The site on this Burkholderiaceae acylphosphatase posed a mixed chemical problem: a binder had to cover hydrophobic side chains on a helix and a neighbouring strand while accommodating the charges and polar backbone groups around them. The starting binder was a nanobody, numbered here sequentially along its chain. All complexes were modelled, so both the structures and the binding outcomes were predictions rather than measurements.

Target sequence: MNVKRLTVYANPGSLRVVAVWKSLIEHRAQVCGWSAHVNNAGGRESLSVDLVDCPAERLAIISAALSAGPMTVLTSDAESTIRSS

Starting nanobody: QVQLQESGGGLVQAGGSLRLSCTTSGLSNINFILSWFRQAPGEEREFVGAIITNRPDTDYADSVKGRFTISRDNAKNTFYLQMNSLKTEDTAVYYCAALLLSGNPRSPAKIYWGQGTQVTVSS

Backbone model:
Amino acid sequence: MNVKRLTVYANPGSLRVVAVWKSLIEHRAQVCGWSAHVNNAGGRESLSVDLVDCPAERLAIISAALSAGPMTVLTSDAESTIRSS
Amino acid sequence: QVQLQESGGGLVQAGGSLRLSCTTSGLSNINFILSWFRQAPGEEREFVGAIITNRPDTDYADSVKGRFTISRDNAKNTFYLQMNSLKTEDTAVYYCAALLLSGNPRSPAKIYWGQGTQVTVSS
Repeated sequence: MNVKRLTVYANPGSLRVVAVWKSLIEHRAQVCGWSAHVNNAGGRESLSVDLVDCPAERLAIISAALSAGPMTVLTSDAESTIRSS
Repeated sequence: QVQLQESGGGLVQAGGSLRLSCTTSGLSNINFILSWFRQAPGEEREFVGAIITNRPDTDYADSVKGRFTISRDNAKNTFYLQMNSLKTEDTAVYYCAALLLSGNPRSPAKIYWGQGTQVTVSS
């Protein structure tokens, strides 16, 4: 099982969470986990999504689509040692 | 805990309008992505559109843009799918769903689903 992480950063109010969700669904990405930091105190906002068995080509397409907007997109390999409990 | 119930489905003529409701419980004081999906016979469930609580953040599937609108009434714990200019290809069971957005950066993915409501568009 290969887990990749997609992290999206944005200025306050600029995080387009639904756009991330839509892109993952449309590219048939399998999500095994995610975490959000939506800071009401005006700090940067982020969304991290863990994707199971996502080919690098698909991840690149998703990343490119999301980078066209006001968000900064980073990708990384998450090891299969991510704790599940 | 979290429960979702759709209502408002039915039979409608092509070109007509219909409004679906999704009544929610257990979502207070928490950010969620509130979504509509649909599934036609023999097909996979497909995304229709979504809205996030507490911010103006919406998007729709290309096949319904300009015809469908999602809205919320927080006082009634309800969100809606307004469907206009309906086509026969919109015939499906429509599901509402809620995806938890937590302040915990390591929260596992959790999606809550409703039971579905049938929409049939006749020519």

Initially, binder Ile33, Ile52, Leu99 and Leu101 covered a patch formed by target Val17, Val18, Trp21 and Trp34. Each variant was built on and compared with the reference, the best design up to that point, and its substitutions were kept only if it became the new reference.

Asn31Leu changed a CDR1 residue that had no steady contact with the target. The variant was predicted to bind better and became the reference. Leu31 lay against target Val38, as did binder Arg55, suggesting that a nonpolar side chain here extended the buried surface.

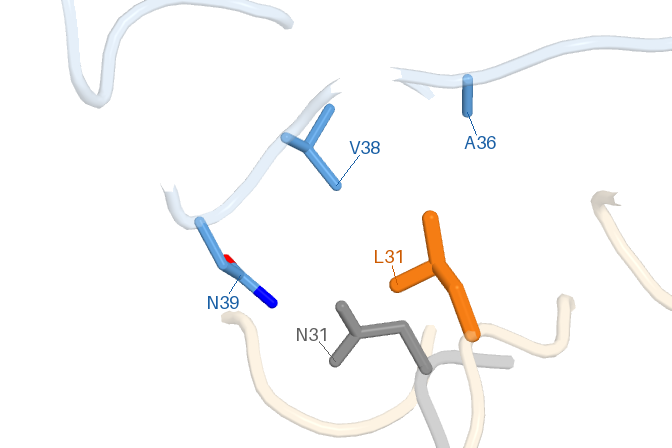
Asn31Leu is shown with the old side chain in gray, the new one in orange, and target Ala36, Val38 and Asn39 in blue. Throughout, dashed lines are the polar contacts of just the one model drawn; the description keeps to bonds found in a majority of the models.

Arg55Glu reversed a charge in CDR2, where the arginine formed a salt bridge with target Glu45, touched Val38, and hydrogen-bonded to Asn39 and the Leu15 backbone. It underperformed severely in silico. No reliable pose emerged, possibly because the new carboxylate was repelled by Glu45.

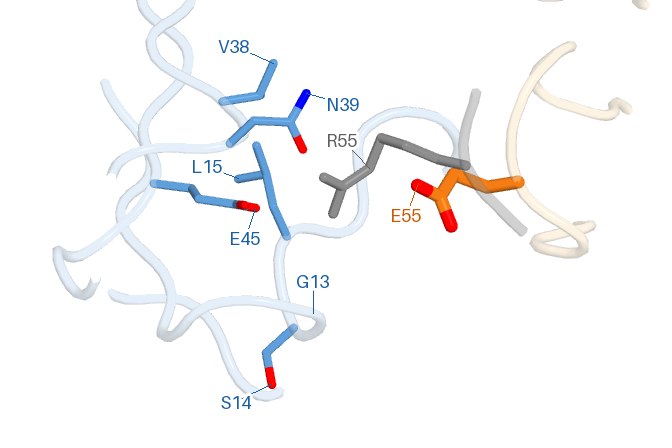
Arg55Glu is shown near target Leu15, Val38, Asn39 and Glu45.

Leu101Glu replaced a CDR3 leucine that rested on target Trp34. The substitution was predicted to be beneficial and was kept. Glu101 still met Trp34, reached target Ser35 and hydrogen-bonded to the Ala36 backbone, while binder Leu31, Ile33 and Leu100 gained contacts with Trp34. Glutamate probably suited this strand because its methylenes could pack while its carboxylate accepted a hydrogen bond.

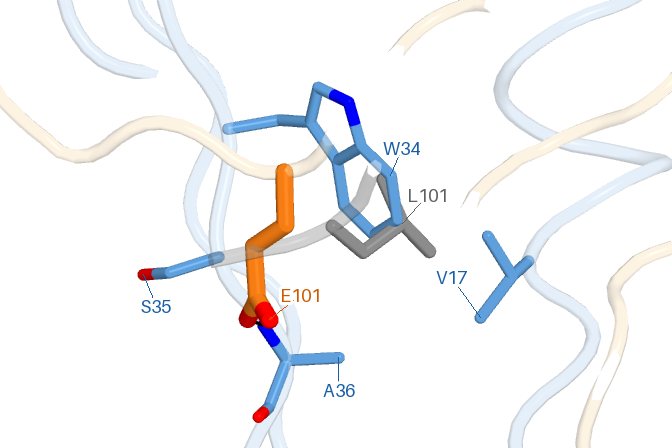
Leu101Glu is shown beside target Trp34, Ser35 and Ala36.

Ile52Leu moved the branch point of a CDR2 side chain that touched target Val17, Val18 and Trp34. It outperformed the reference in silico and replaced it. Leu52 retained only Val17, and binder Arg55 gained packing against target Leu15. These contacts did not readily explain the gain.

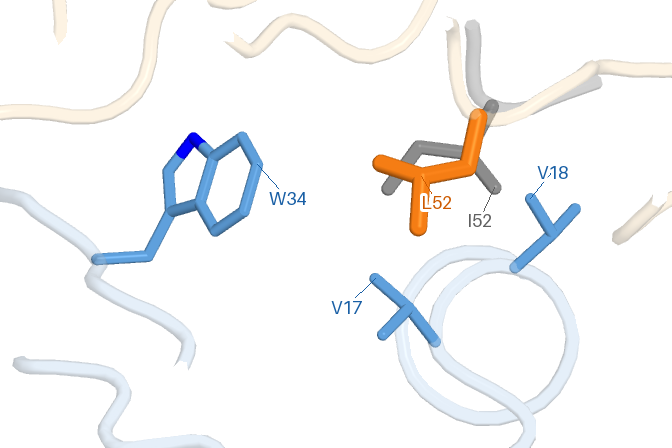
Ile52Leu is shown with target Val17, Val18 and Trp34.

Arg55Pro/Ala109Val/Ile111Leu altered two loops. Arg55 had engaged target Leu15, Val38 and Glu45; in CDR3, Ala109 shared a backbone hydrogen bond with target Cys32, and Ile111 grazed Trp21. The variant was predicted to bind worse. Pro55 touched target Val38 and Asn39, but the salt bridge and the Cys32 bond disappeared, along with the hydrogen bonds from binder Asp57 to target Val17 and Val18. Proline may have distorted CDR2, although its effect was not isolated.

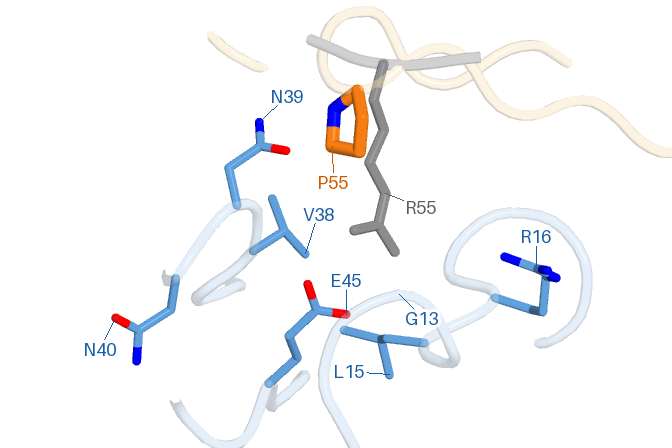
Arg55Pro is shown near target Leu15, Val38, Asn39 and Glu45.

Ala109Val was then made alone, at the position facing target Cys32. It was predicted to be neutral and was not kept. Val109 preserved the backbone bond and also reached target Val31, so the preceding loss probably involved the other substitutions or their combination with this one.

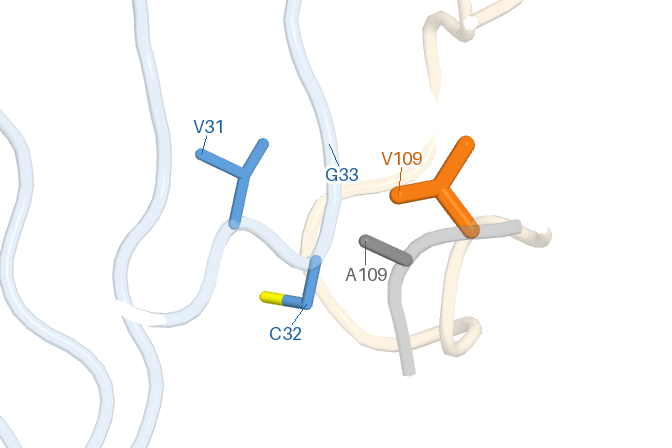
Ala109Val is shown beside target Val31, Cys32 and Gly33.

In Ile51Trp/Asp57Asn/Ser102Ala, the original Ile51 only brushed target Val18, Asp57 hydrogen-bonded to the Val17 and Val18 backbone, and Ser102 bonded to the Trp34 backbone. Predicted binding was far worse, and the complex could not be modelled with confidence. A bulky tryptophan, a lost charge and a lost hydroxyl were all plausible causes.

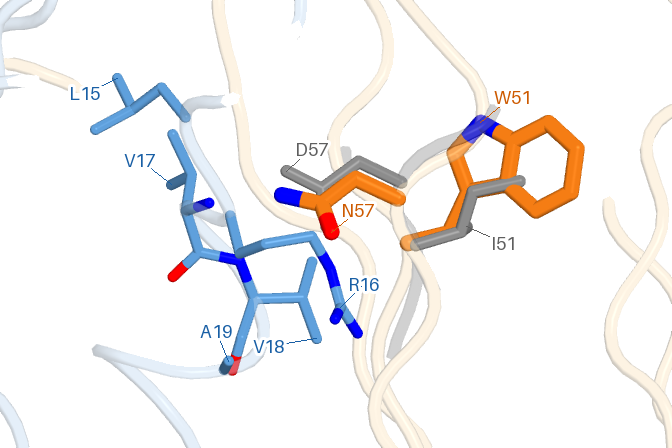
Asp57Asn and Ile51Trp are laid onto the earlier design's pose, near target Arg16, Val17 and Val18.

Ser35Asp/Asp59Leu/Arg106Lys replaced a serine hydrogen-bonded to target Trp21, an aspartate paired with target Lys22, and an arginine with no lasting contact. The combination was predicted to be strongly deleterious. The nanobody adopted a different pose, with Asp35 against target Trp34 and Leu59 against Trp21, Ile25 and Val31. The original polar pairs may have helped set its orientation.

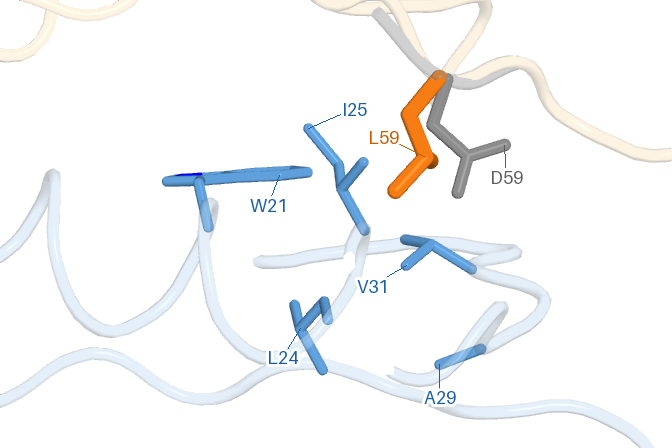
Asp59Leu is shown near target Trp21, Ile25 and Val31, with the old binder laid onto the new pose.

Thr53Ser/Arg55Gly/Pro56Asn changed three CDR2 residues, of which only Arg55 steadily engaged the target, at Leu15, Val38 and Glu45. This variant was predicted to bind more tightly and became the reference. None of the new residues held a contact, leaving the gain unexplained, though a more flexible loop may have settled more easily. The Glu45 salt bridge was evidently dispensable in this setting.

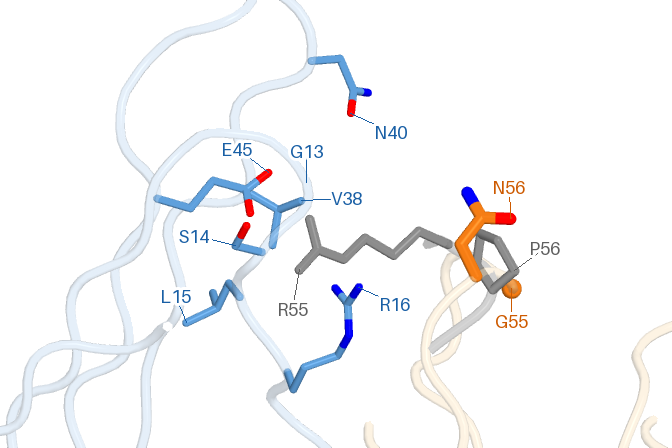
Arg55Gly and Pro56Asn are shown near target Leu15, Arg16, Val38 and Glu45.

Asp59Ser/Leu100Ala/Glu101Lys involved the binder's salt bridge to target Lys22 and its hydrogen bonds to Trp34 and Ala36, respectively. It underperformed by a wide margin in silico. Ser59 kept only target Val18, Ala100 scarcely reached Trp34, and Lys101 lay along Trp34 and Ser35 without bonding to Ala36. The loss of several polar links likely mattered, but their shares could not be separated.

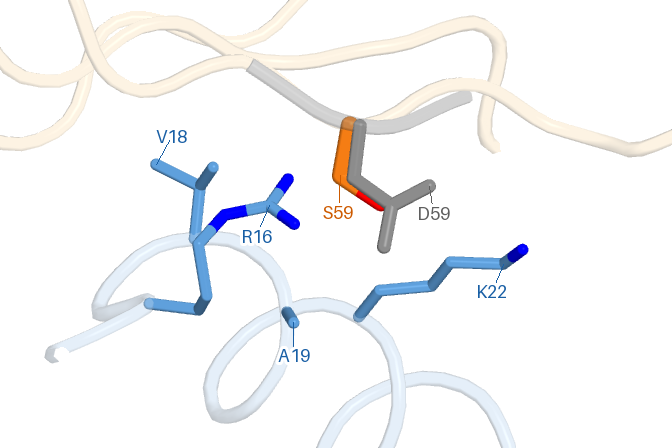
Asp59Ser is shown with target Val18, Ala19 and Lys22.

Phe32Tyr/Ile33Val/Leu100Lys changed residues around target Trp34: Phe32 skimmed it, Leu100 bonded to it through its backbone, and Ile33 contacted it along with Val17 and Trp21. The variant was predicted to bind more weakly. Lys100 kept the backbone bond, and binder Asp57 and Thr58 gained polar contacts with target Arg16, but Val33 lost Val17. The shorter side chain may have left a gap, though it was not tested alone.

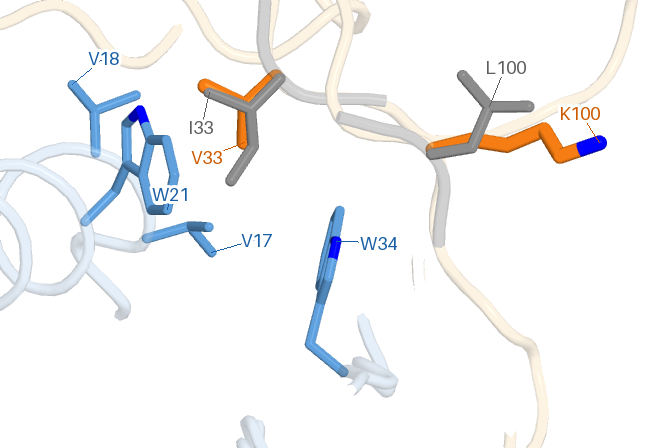
Ile33Val and Leu100Lys are shown with target Val17, Trp21 and Trp34.

Ile33His/Leu52His/Leu99Ile replaced three side chains that together covered target Val17, Trp21 and Trp34. It was predicted to bind far worse and gave no dependable pose. Burying two polar imidazoles against this nonpolar patch was a likely penalty, with the altered branching at position 99 another possibility.

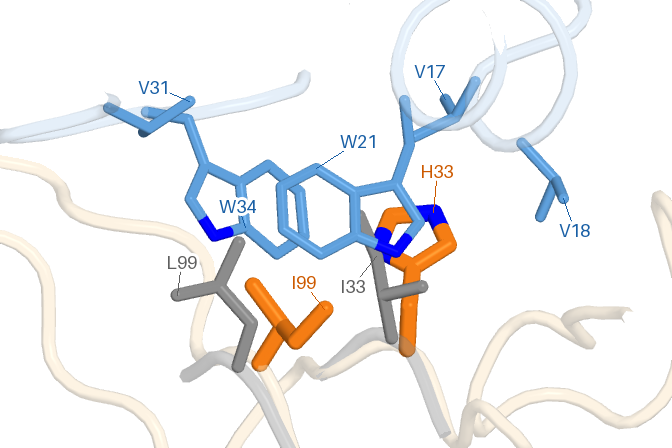
Ile33His and Leu99Ile are laid onto the earlier design's pose, near target Val17, Trp21 and Trp34.

Ala50Met/Pro108Trp/Ile111Val changed residues touching target Val18, Cys32 and, marginally, Trp21. The set was predicted to be highly deleterious. Met50 added target Trp21 and Trp108 added Met1 and Val52, but binder Ile33 lost Val17, Leu99 lost Trp34, and binder Ser35 lost its bond to Trp21. The added bulk may have pried the central interface apart.

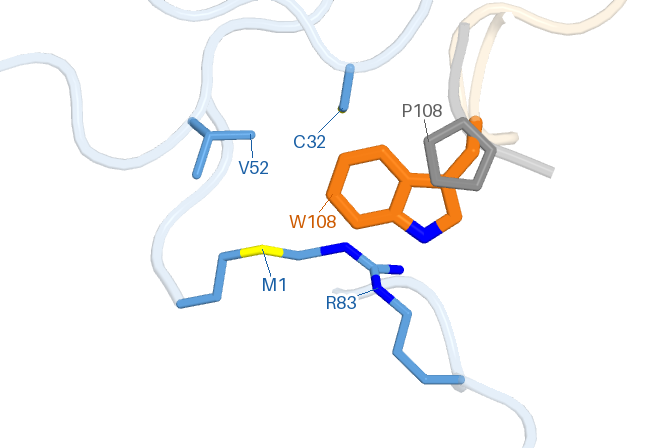
Pro108Trp is shown near target Met1, Cys32 and Val52.

Ala50Val alone enlarged the CDR2 alanine next to target Val18. Binding was predicted to be much weaker. The pose shifted and Val50 met target Trp21 instead, while binder Ile33, Phe37 and Asp57 lost their packing with target Val17, Ile25 and Arg16, respectively. Together with the methionine variant, this suggested little room beyond a methyl group.

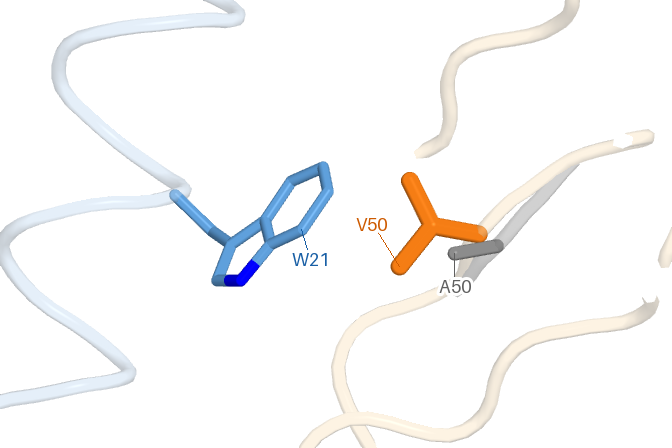
Ala50Val is shown beside target Trp21, with the old binder laid onto the new pose.

Pro105Thr replaced a CDR3 proline that had no persistent partner on the target. It performed about like the reference in silico and was not kept. Thr105 grazed target Cys32, and the backbone bond from binder Ala109 to that residue was lost at little apparent cost.

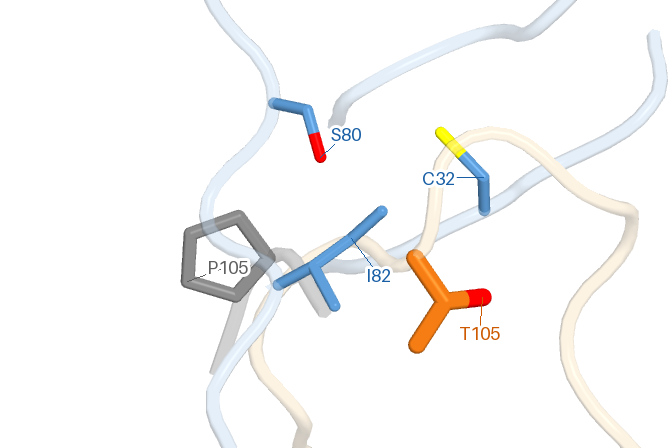
Pro105Thr is shown near target Cys32, Ser80 and Ile82, with the old binder laid onto the new pose.

Pro105Ser put a smaller polar residue at the same unengaged position. Predicted binding was essentially unchanged, and proline stayed. Ser105 made only glancing contact with target Cys32, consistent with a tolerant position at the rim.

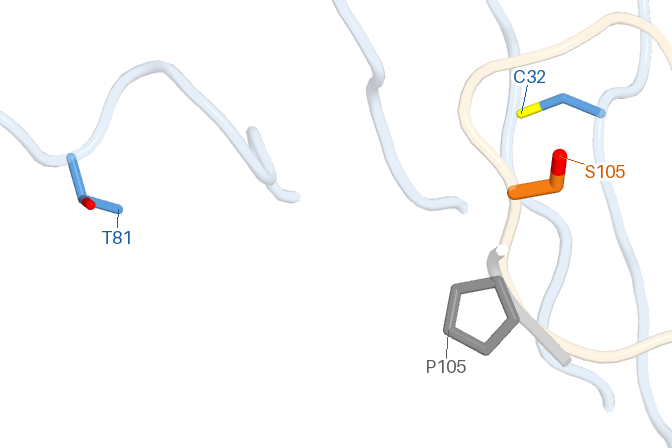
Pro105Ser is shown near target Cys32 and Thr81.

Leu52Gly removed the side chain lying against target Val17. The variant was predicted to bind much more weakly. Gly52 only brushed target Val18, and binder Asp59 lost its contact with that valine. Glycine probably left a cavity and may also have loosened CDR2.

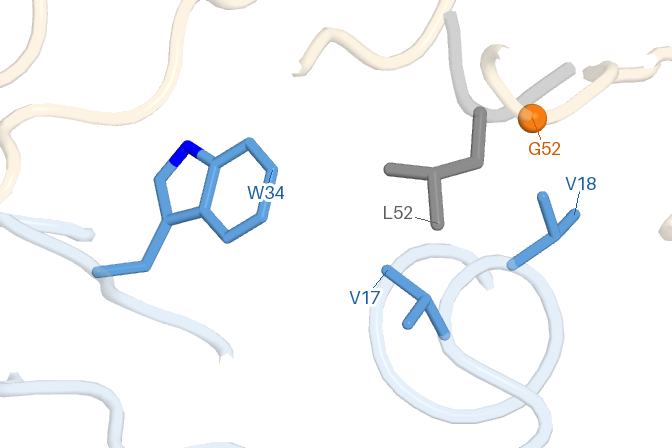
Leu52Gly is shown with target Val17, Val18 and Trp34.

Asp57Phe replaced the aspartate that touched target Arg16 and hydrogen-bonded to the Val17 and Val18 backbone. It greatly underperformed in silico, yielding no trustworthy pose. The carboxylate had probably capped exposed amide groups at the start of the target helix, which a phenyl ring could not do.

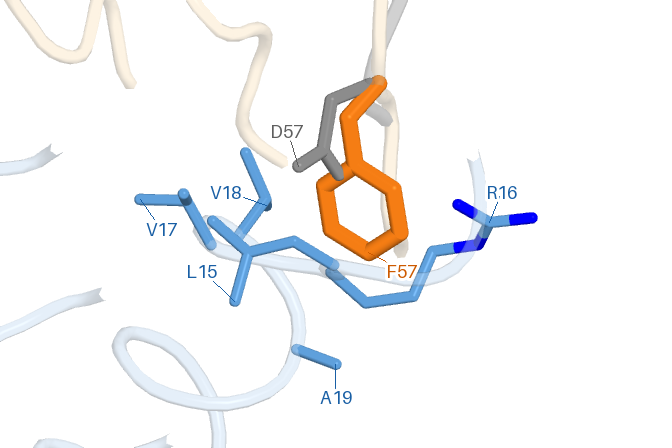
Asp57Phe is laid onto the earlier design's pose, near target Arg16, Val17 and Val18.

The best design carried Asn31Leu/Ile52Leu/Thr53Ser/Arg55Gly/Pro56Asn/Leu101Glu. It was predicted to bind far better than the starting nanobody, with a confidently modelled interface.

Final sequence: QVQLQESGGGLVQAGGSLRLSCTTSGLSNILFILSWFRQAPGEEREFVGAILSNGNDTDYADSVKGRFTISRDNAKNTFYLQMNSLKTEDTAVYYCAALLESGNPRSPAKIYWGQGTQVTVSS

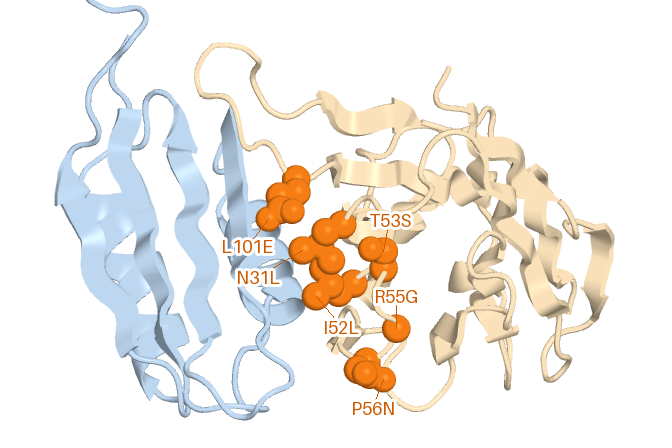
The final complex is shown with the target in pale blue, the binder in pale orange, and side chains that differ from the start as orange spheres.

Overall, the predictions favored aliphatic side chains at binder positions 31, 33, 52 and 99 to cover target Val17, Trp21 and Trp34, with a small alanine at position 50 beside target Val18. Around that core, they favored Asp57 at the start of the target helix and Glu101 reaching the Ala36 backbone. Binder Ser35 bonding to Trp21 and Asp59 pairing with Lys22 also appeared worth keeping, although both were changed only in combinations. CDR3 backbone bonds to the target strand and framework contacts, including Phe37 and Phe47 on target Ile25 and Glu44 with Arg28, rounded out the interface. The predictions disfavored extra bulk at binder position 50, glycine at 52, glutamate at 55, phenylalanine at 57, and combinations that put polar residues into the hydrophobic core or stripped its surrounding hydrogen bonds.